Client: How does a nanobody grip a site where exposed hydrophobic side chains lie among charges of both signs? My target is a DUF1659 domain-containing protein from Bacillaceae.

Target: MAQTILIDRQLRLVYDLGLNKEGKQVFKSKTYSNVKPAADSDQLMAAALILSGLQQYPLFAAERLDVNEIQN

Starting nanobody: QVQLVESGGGLVQPGGSLRLSCAASGFTVNNYMMAWFRQAPGKEREGVSWLFDGSDSTTYVDSVKDRFTISRHNANNTVYLQMNMLKPEDTAIYYCAALRRLPDEITDDSFEYWGQGTQVTVSS

Predicted starting complex, target first:
């Protein structure tokens, strides 16, 4: 019977950089790996806000990415 | 095969409303960053509205804020652009676009899939 095994949990933050010099909208994405499997949504959002505080741009979105392996 | 098909364009008077539809096939819109772009005659294509995958976070170019709303309807795999209080300056061909894998820097050129466009004309 196949099983799904979590091998990494990642936090991806997307920042809204607004318009560049050419007047075009730009976003920037930063991904952090090795997030604890036990972290709940409140803990992840708290981490996102702390990490976003190190940036001068507003946080547009935060996403949890799970990397899983399918094993027999 | 990935395909995006826009519809709902047309001729409308200033102050009017239109709803554009972007029907997707070959993928699930919830898994992609979705956006609307427009290109007016003689101008470069510009971003109008962006919808982040999964989280429903949205943003808009300043010229359409509070008038346009982007939304996703997962049951029919469609993204919409509700356009209210239309102005002659909104006249353009409107394109739906999708991006699966977010690069470190996301620009107009990052979008992988594009529809054929639908014409919106706002004229008195």
């Amino acid at each position: 019977m196949a099983q799904t095994i979590l091998i990494d949990r990642q936090l991806r933050l997307v920042y809204d950089l607004g318009l560049n010099k050419e007047g075009k909208q730009v976003f920037k994405s930063k991904t952090y790996s090795n997030v604890k499997p036990a972290a709940d949504s409140d803990q992840l959002m708290a981490a996102a806000l702390i990490l976003s505080g190190l940036q001068q741009y507003p946080l547009f979105a935060a996403e949890r990415l799970d990397v899983n392996e399918i094993q027999n | 095969q990935v395909q995006l098909v826009e519809s709902g364009g047309g001729l409308v008077q200033p102050g009017g409303s239109l709803r554009l539809s972007c029907a997707a096939s070959g993928f699930t819109v919830n898994n992609y960053m979705m956006a609307w772009f427009r290109q007016a005659p003689g101008k470069e294509r510009e971003g109008v509205s962006w919808l982040f995958d999964g989280s429903d976070s949205t943003t808009y170019v300043d010229s359409v804020k509070d008038r346009f709303t982007i939304s996703r309807h997962n049951a029919n795999n469609t993204v919409y652009l509700q356009m209210n209080m239309l102005k002659p300056e909104d006249t353009a061909i409107y394109y739906c676009a999708a991006l699966r894998r977010l690069p470190d820097e996301i620009t107009d050129d990052s979008f992988e899939y594009w529809g054929q466009g639908t014409q919106v004309t706002v004229s008195s």

Consultant: It has to cover the hydrophobic surface while accommodating the charges. Here the binder's CDR1 and CDR2 rest on target Phe27 and Phe60, while CDR3 pairs with the backbone of target Phe27 and Ser29. Numbering is sequential along each chain, without an antibody scheme. All structures and outcomes are computed, and none is measured. Each step is compared with the reference, the best design so far.

Client: What does Ser57→Ile do in CDR2?

Consultant: The prediction hardly moves, so the reference stays. Serine touches target Phe60 and hydrogen-bonds to its backbone. Isoleucine gives up that bond but reaches target Ala61 and Glu63, which binder Phe52 stops touching. The gains and losses may cancel.

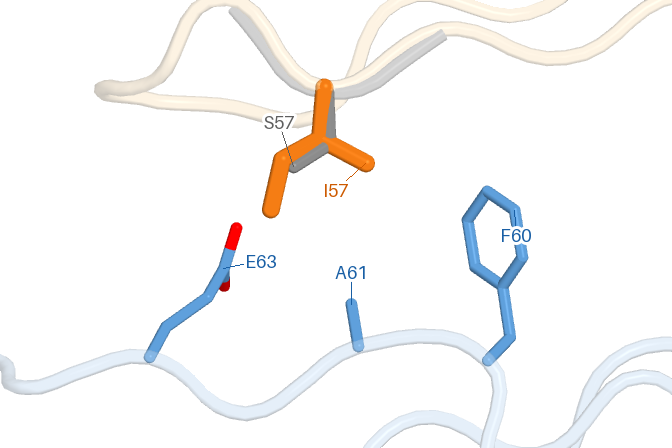
Ser57→Ile near target Phe60, Ala61 and Glu63, with the old binder overlaid on the new pose, the old side chain gray, the new one orange and target residues blue. Here and below, any dashes link polar atoms that lie close in one sampled model; only those that persist from model to model count as bonds in the text.

Client: And its neighbor, Thr58→Ile?

Consultant: It ranks about level and is not kept. Both side chains only graze target Phe60.

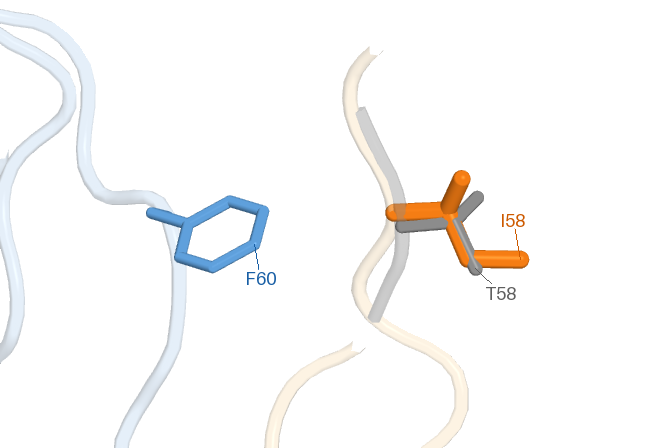
Thr58→Ile beside target Phe60.

Client: What about Thr58→Leu?

Consultant: The calculation strongly disfavors it and finds no reliable binding arrangement. Threonine's marginal contact doesn't explain this, particularly as isoleucine is tolerated.

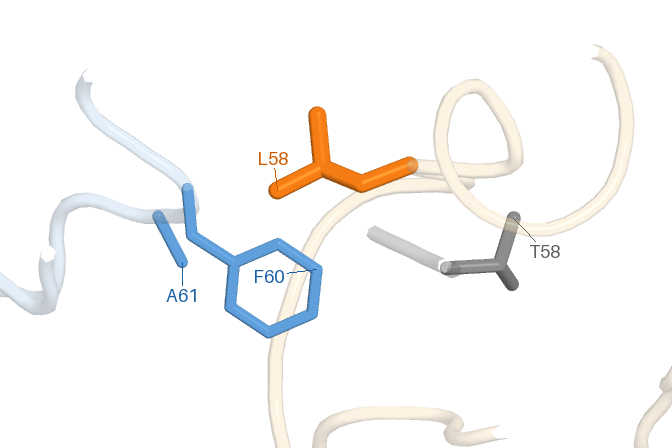
Thr58→Leu overlaid on the reference pose, with target Phe60 and Ala61.

Client: How does Trp50→Phe + Thr59→Met + Ile106→Leu fare?

Consultant: It comes out far behind in the prediction, with no trustworthy pose. In the reference, all three binder residues touch target Phe27: Trp50 and Thr59 from CDR2, Ile106 from CDR3. Reshaping them together may spoil the fit around that ring, but no single edit can be blamed.

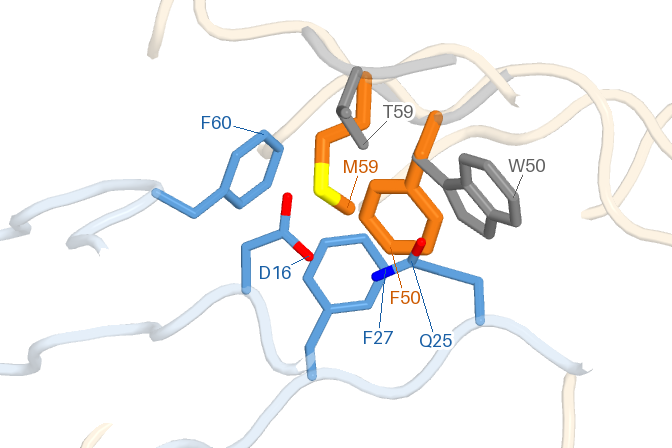
Thr59→Met and Trp50→Phe overlaid on the reference pose, with target Asp16, Gln25, Phe27 and Phe60.

Client: In CDR1, what about Met33→Phe?

Consultant: Predicted affinity rises, and this becomes the reference. Methionine touches only target Phe27, whereas phenylalanine reaches Phe60 too. A broad, rigid ring plausibly covers this aromatic patch better than a flexible chain.

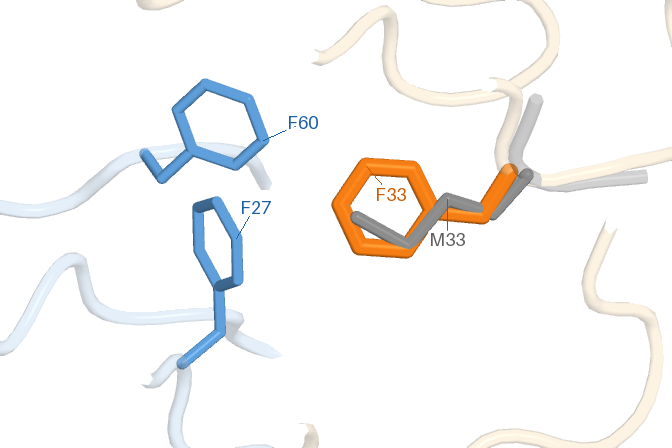
Met33→Phe with target Phe27 and Phe60.

Client: What happens with Leu102→Asp in CDR3?

Consultant: It ranks worse and is dropped. Leucine lies against target Arg12. Aspartate keeps that contact and adds a salt bridge, while binder Glu105 gains contact with target Lys28. The ion pair may not repay the cost of stripping water from a carboxylate and losing leucine's nonpolar surface.

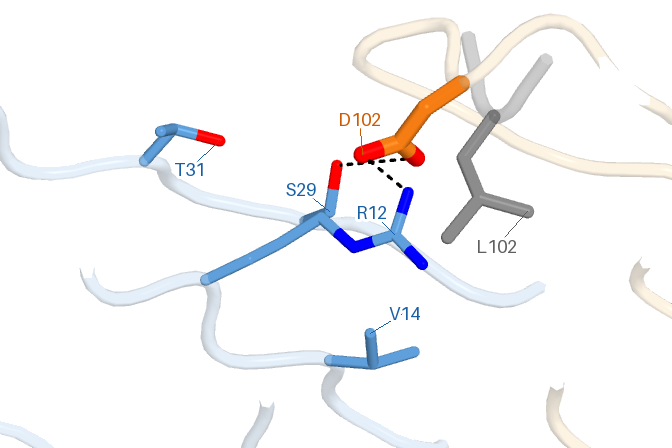
Leu102→Asp with target Arg12, Val14, Ser29 and Thr31.

Client: And Phe52→Trp in CDR2?

Consultant: This is computed to be unfavorable, so phenylalanine stays. Both rings contact target Val14, Phe60, Ala61 and Glu63, and binder Pro103 even gains a hydrogen bond involving the backbone at target Ser29. The contacts don't explain the loss, though the bulkier ring may fit less comfortably.

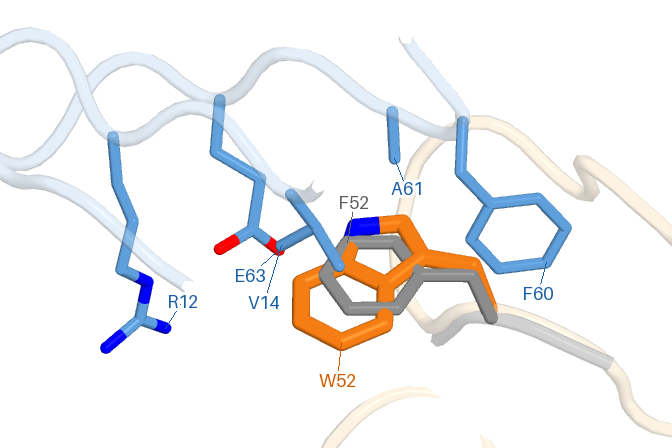
Phe52→Trp with target Arg12, Val14, Phe60, Ala61 and Glu63.

Client: What about Ser57→Ile + Thr59→Asp + Thr107→Asn?

Consultant: Predicted affinity falls sharply, and no dependable complex emerges. The isoleucine was tolerated alone, in the starting design. Aspartate would put a charge where binder Thr59 meets target Phe27 and Phe60, and asparagine alters CDR3's contact with target Val26. The charge is a reasonable suspect, but this step doesn't isolate it.

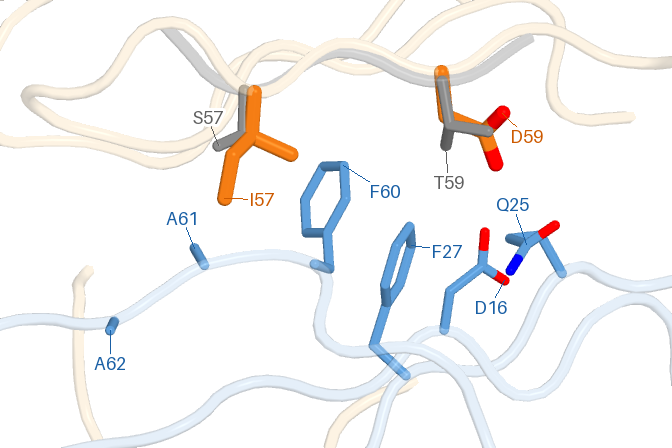
Thr59→Asp and Ser57→Ile overlaid on the reference pose, with target Asp16, Gln25, Phe27, Phe60, Ala61 and Ala62.

Client: And Thr107→Arg?

Consultant: The ranking is essentially unchanged, as is the reference. Threonine rests on target Val26, while arginine merely brushes Gln25, suggesting that the Val26 contact here is dispensable.

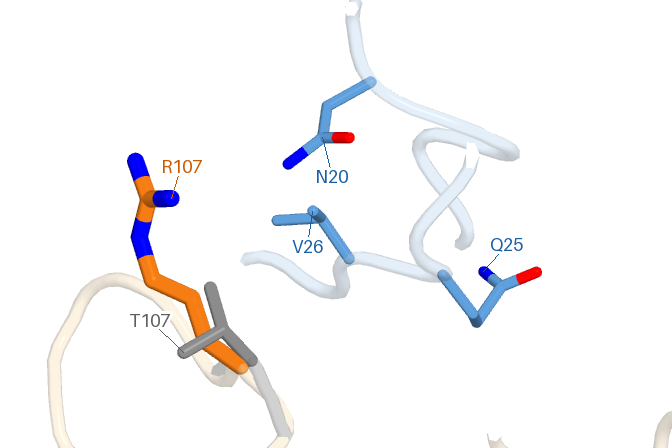
Thr107→Arg with target Asn20, Gln25 and Val26.

Client: How about Leu102→Ile?

Consultant: It comes out even in the prediction, and leucine stays. Both isomers sit against target Arg12, consistent with nonpolar bulk mattering more here than exact branching.

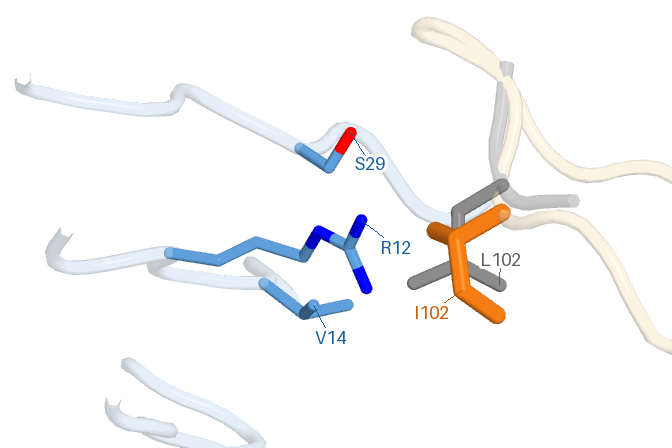
Leu102→Ile with target Arg12, Val14 and Ser29.

Client: What does Asp53→Arg do in CDR2?

Consultant: The calculation favors it, making it the new reference. Aspartate sits near target Glu63, negative against negative, and arginine turns that into a salt bridge. It also approaches the positive target Arg12, but the exchange apparently outweighs that repulsion.

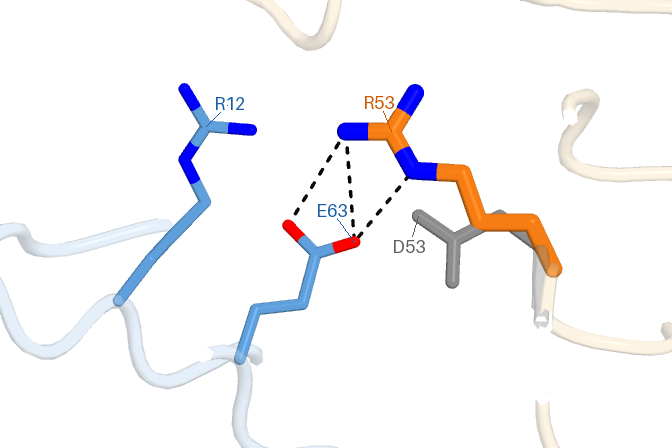
Asp53→Arg with target Arg12 and Glu63.

Client: And Ser57→Gly?

Consultant: It ranks far worse, with no convincing pose, and is discarded. Glycine has no side chain to touch target Phe60 or bond to its backbone. Since isoleucine managed without that bond, lost packing or a floppier CDR2 seems the likelier cause.

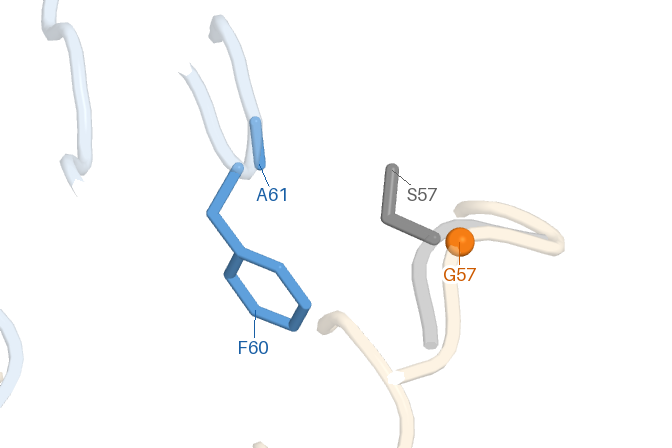
Ser57→Gly overlaid on the reference pose, with target Phe60 and Ala61.

Client: What about Phe52→Tyr + Pro103→Leu + Asp104→Thr?

Consultant: The trio comes out ahead in the prediction and is carried forward. Tyrosine keeps phenylalanine's packing and adds hydrogen bonds to target Arg12 and Glu63, as suits a ring with a polar tip. In CDR3, proline scarcely meets target Ser29, whereas Leu103 makes backbone-mediated hydrogen bonds with Arg12 and Ser29. Thr104 preserves the backbone pairing with Ser29.

Elsewhere, binder Leu102 reaches target Leu65. Target Lys24 trades its salt bridges with binder Glu44 and Asp108 for one with Asp109, and loses a hydrogen bond with binder Arg45. The credit belongs to the edits jointly.

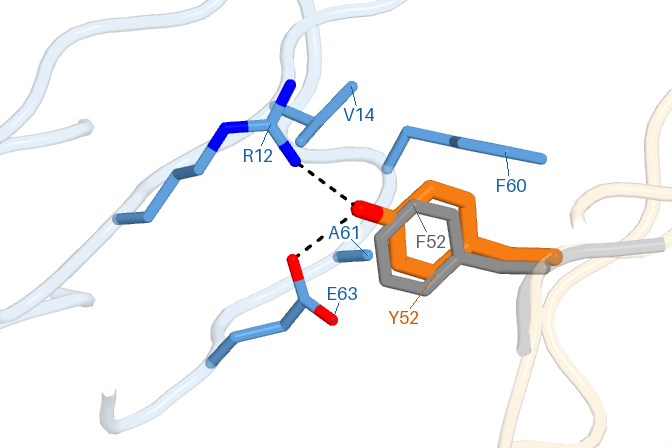
Phe52→Tyr with target Arg12, Val14, Phe60, Ala61 and Glu63.

Client: How does Thr58→Lys fare?

Consultant: Predicted affinity holds roughly steady, and threonine stays. Lysine also just skims target Phe60, so its charge seems to add little.

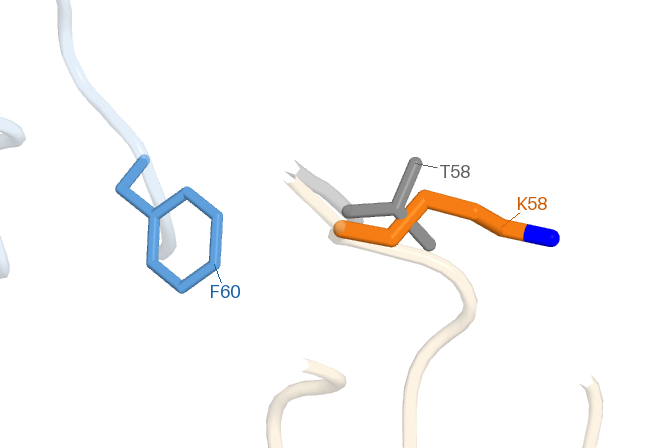
Thr58→Lys beside target Phe60.

Client: And Tyr52→Met + Leu103→Pro + Thr104→Asp?

Consultant: The calculation disfavors this set, so the reference holds. Methionine still touches target Phe60, Ala61 and Glu63, but loses Val14 and both of tyrosine's hydrogen bonds. Proline forfeits the bonds to target Arg12 and Ser29, while aspartate retains the backbone pairing. Binder Leu102 leaves target Leu65, and target Lys24 switches from binder Asp109 back to Glu44. Because the CDR3 reversions accompany the methionine, their shares can't be separated.

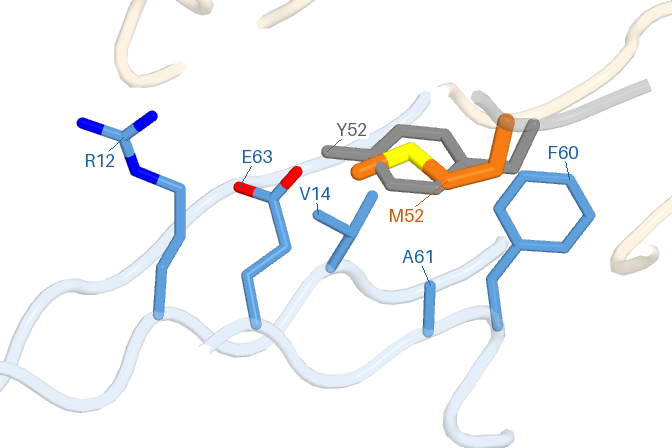
Tyr52→Met with target Arg12, Val14, Phe60, Ala61 and Glu63.

Client: What about Trp50→Arg + Leu103→Val + Asp109→Glu?

Consultant: It is computed to be highly unfavorable and yields no credible pose. Arginine puts a charge in place of the ring that rests on target Gln25 and Phe27. Valine may shift CDR3 near target Arg12 and Ser29, and glutamate lengthens the partner of target Lys24. Both variants lacking binder Trp50 rank far worse, which suggests it matters, though each carries other edits.

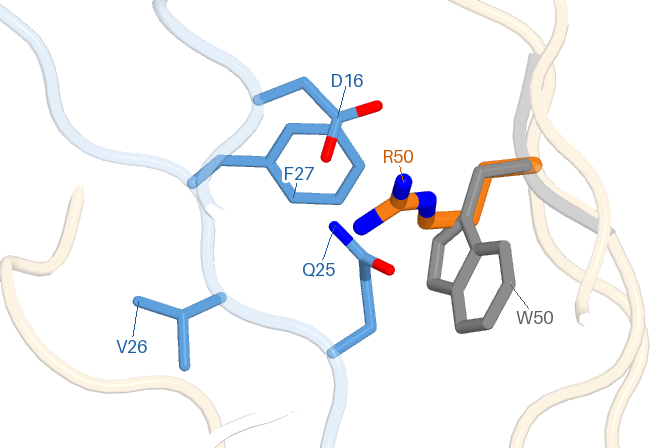
Trp50→Arg overlaid on the reference pose, with target Asp16, Gln25, Val26 and Phe27.

Client: Which design ranks best overall?

Consultant: The one with Met33→Phe + Phe52→Tyr + Asp53→Arg + Pro103→Leu + Asp104→Thr. It ranks far better than the start, with moderate confidence in its predicted interface.

Its sequence: QVQLVESGGGLVQPGGSLRLSCAASGFTVNNYFMAWFRQAPGKEREGVSWLYRGSDSTTYVDSVKDRFTISRHNANNTVYLQMNMLKPEDTAIYYCAALRRLLTEITDDSFEYWGQGTQVTVSS

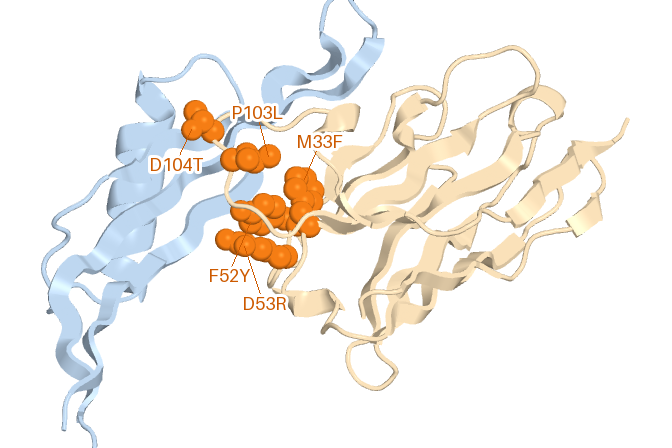
The whole final complex, with the target pale blue, the binder pale orange and side chains that differ from the start as orange spheres.

Client: So what does this target want from a binder?

Consultant: The predictions favor aromatic cover for target Phe27 and Phe60, with binder Phe33 spanning both and Trp50 and Thr59 retained alongside. Near target Glu63, they prefer a positive side chain at binder position 53 to a negative one. Against target Arg12, position 102 does better with leucine or isoleucine than with aspartate.

Binder Tyr52, Leu103 and Thr104 are favored as a set, combining ring packing with hydrogen bonds to target Arg12, Ser29 and Glu63. The best model also keeps binder Thr104 and Ile106 paired with the target's backbone, and Asp109 beside target Lys24.

The calculations argue against tryptophan at binder position 52, glycine at 57 and leucine at the otherwise tolerant 58. More tentatively, they discourage charges at 50 and 59, or reshaping several residues around target Phe27 at once.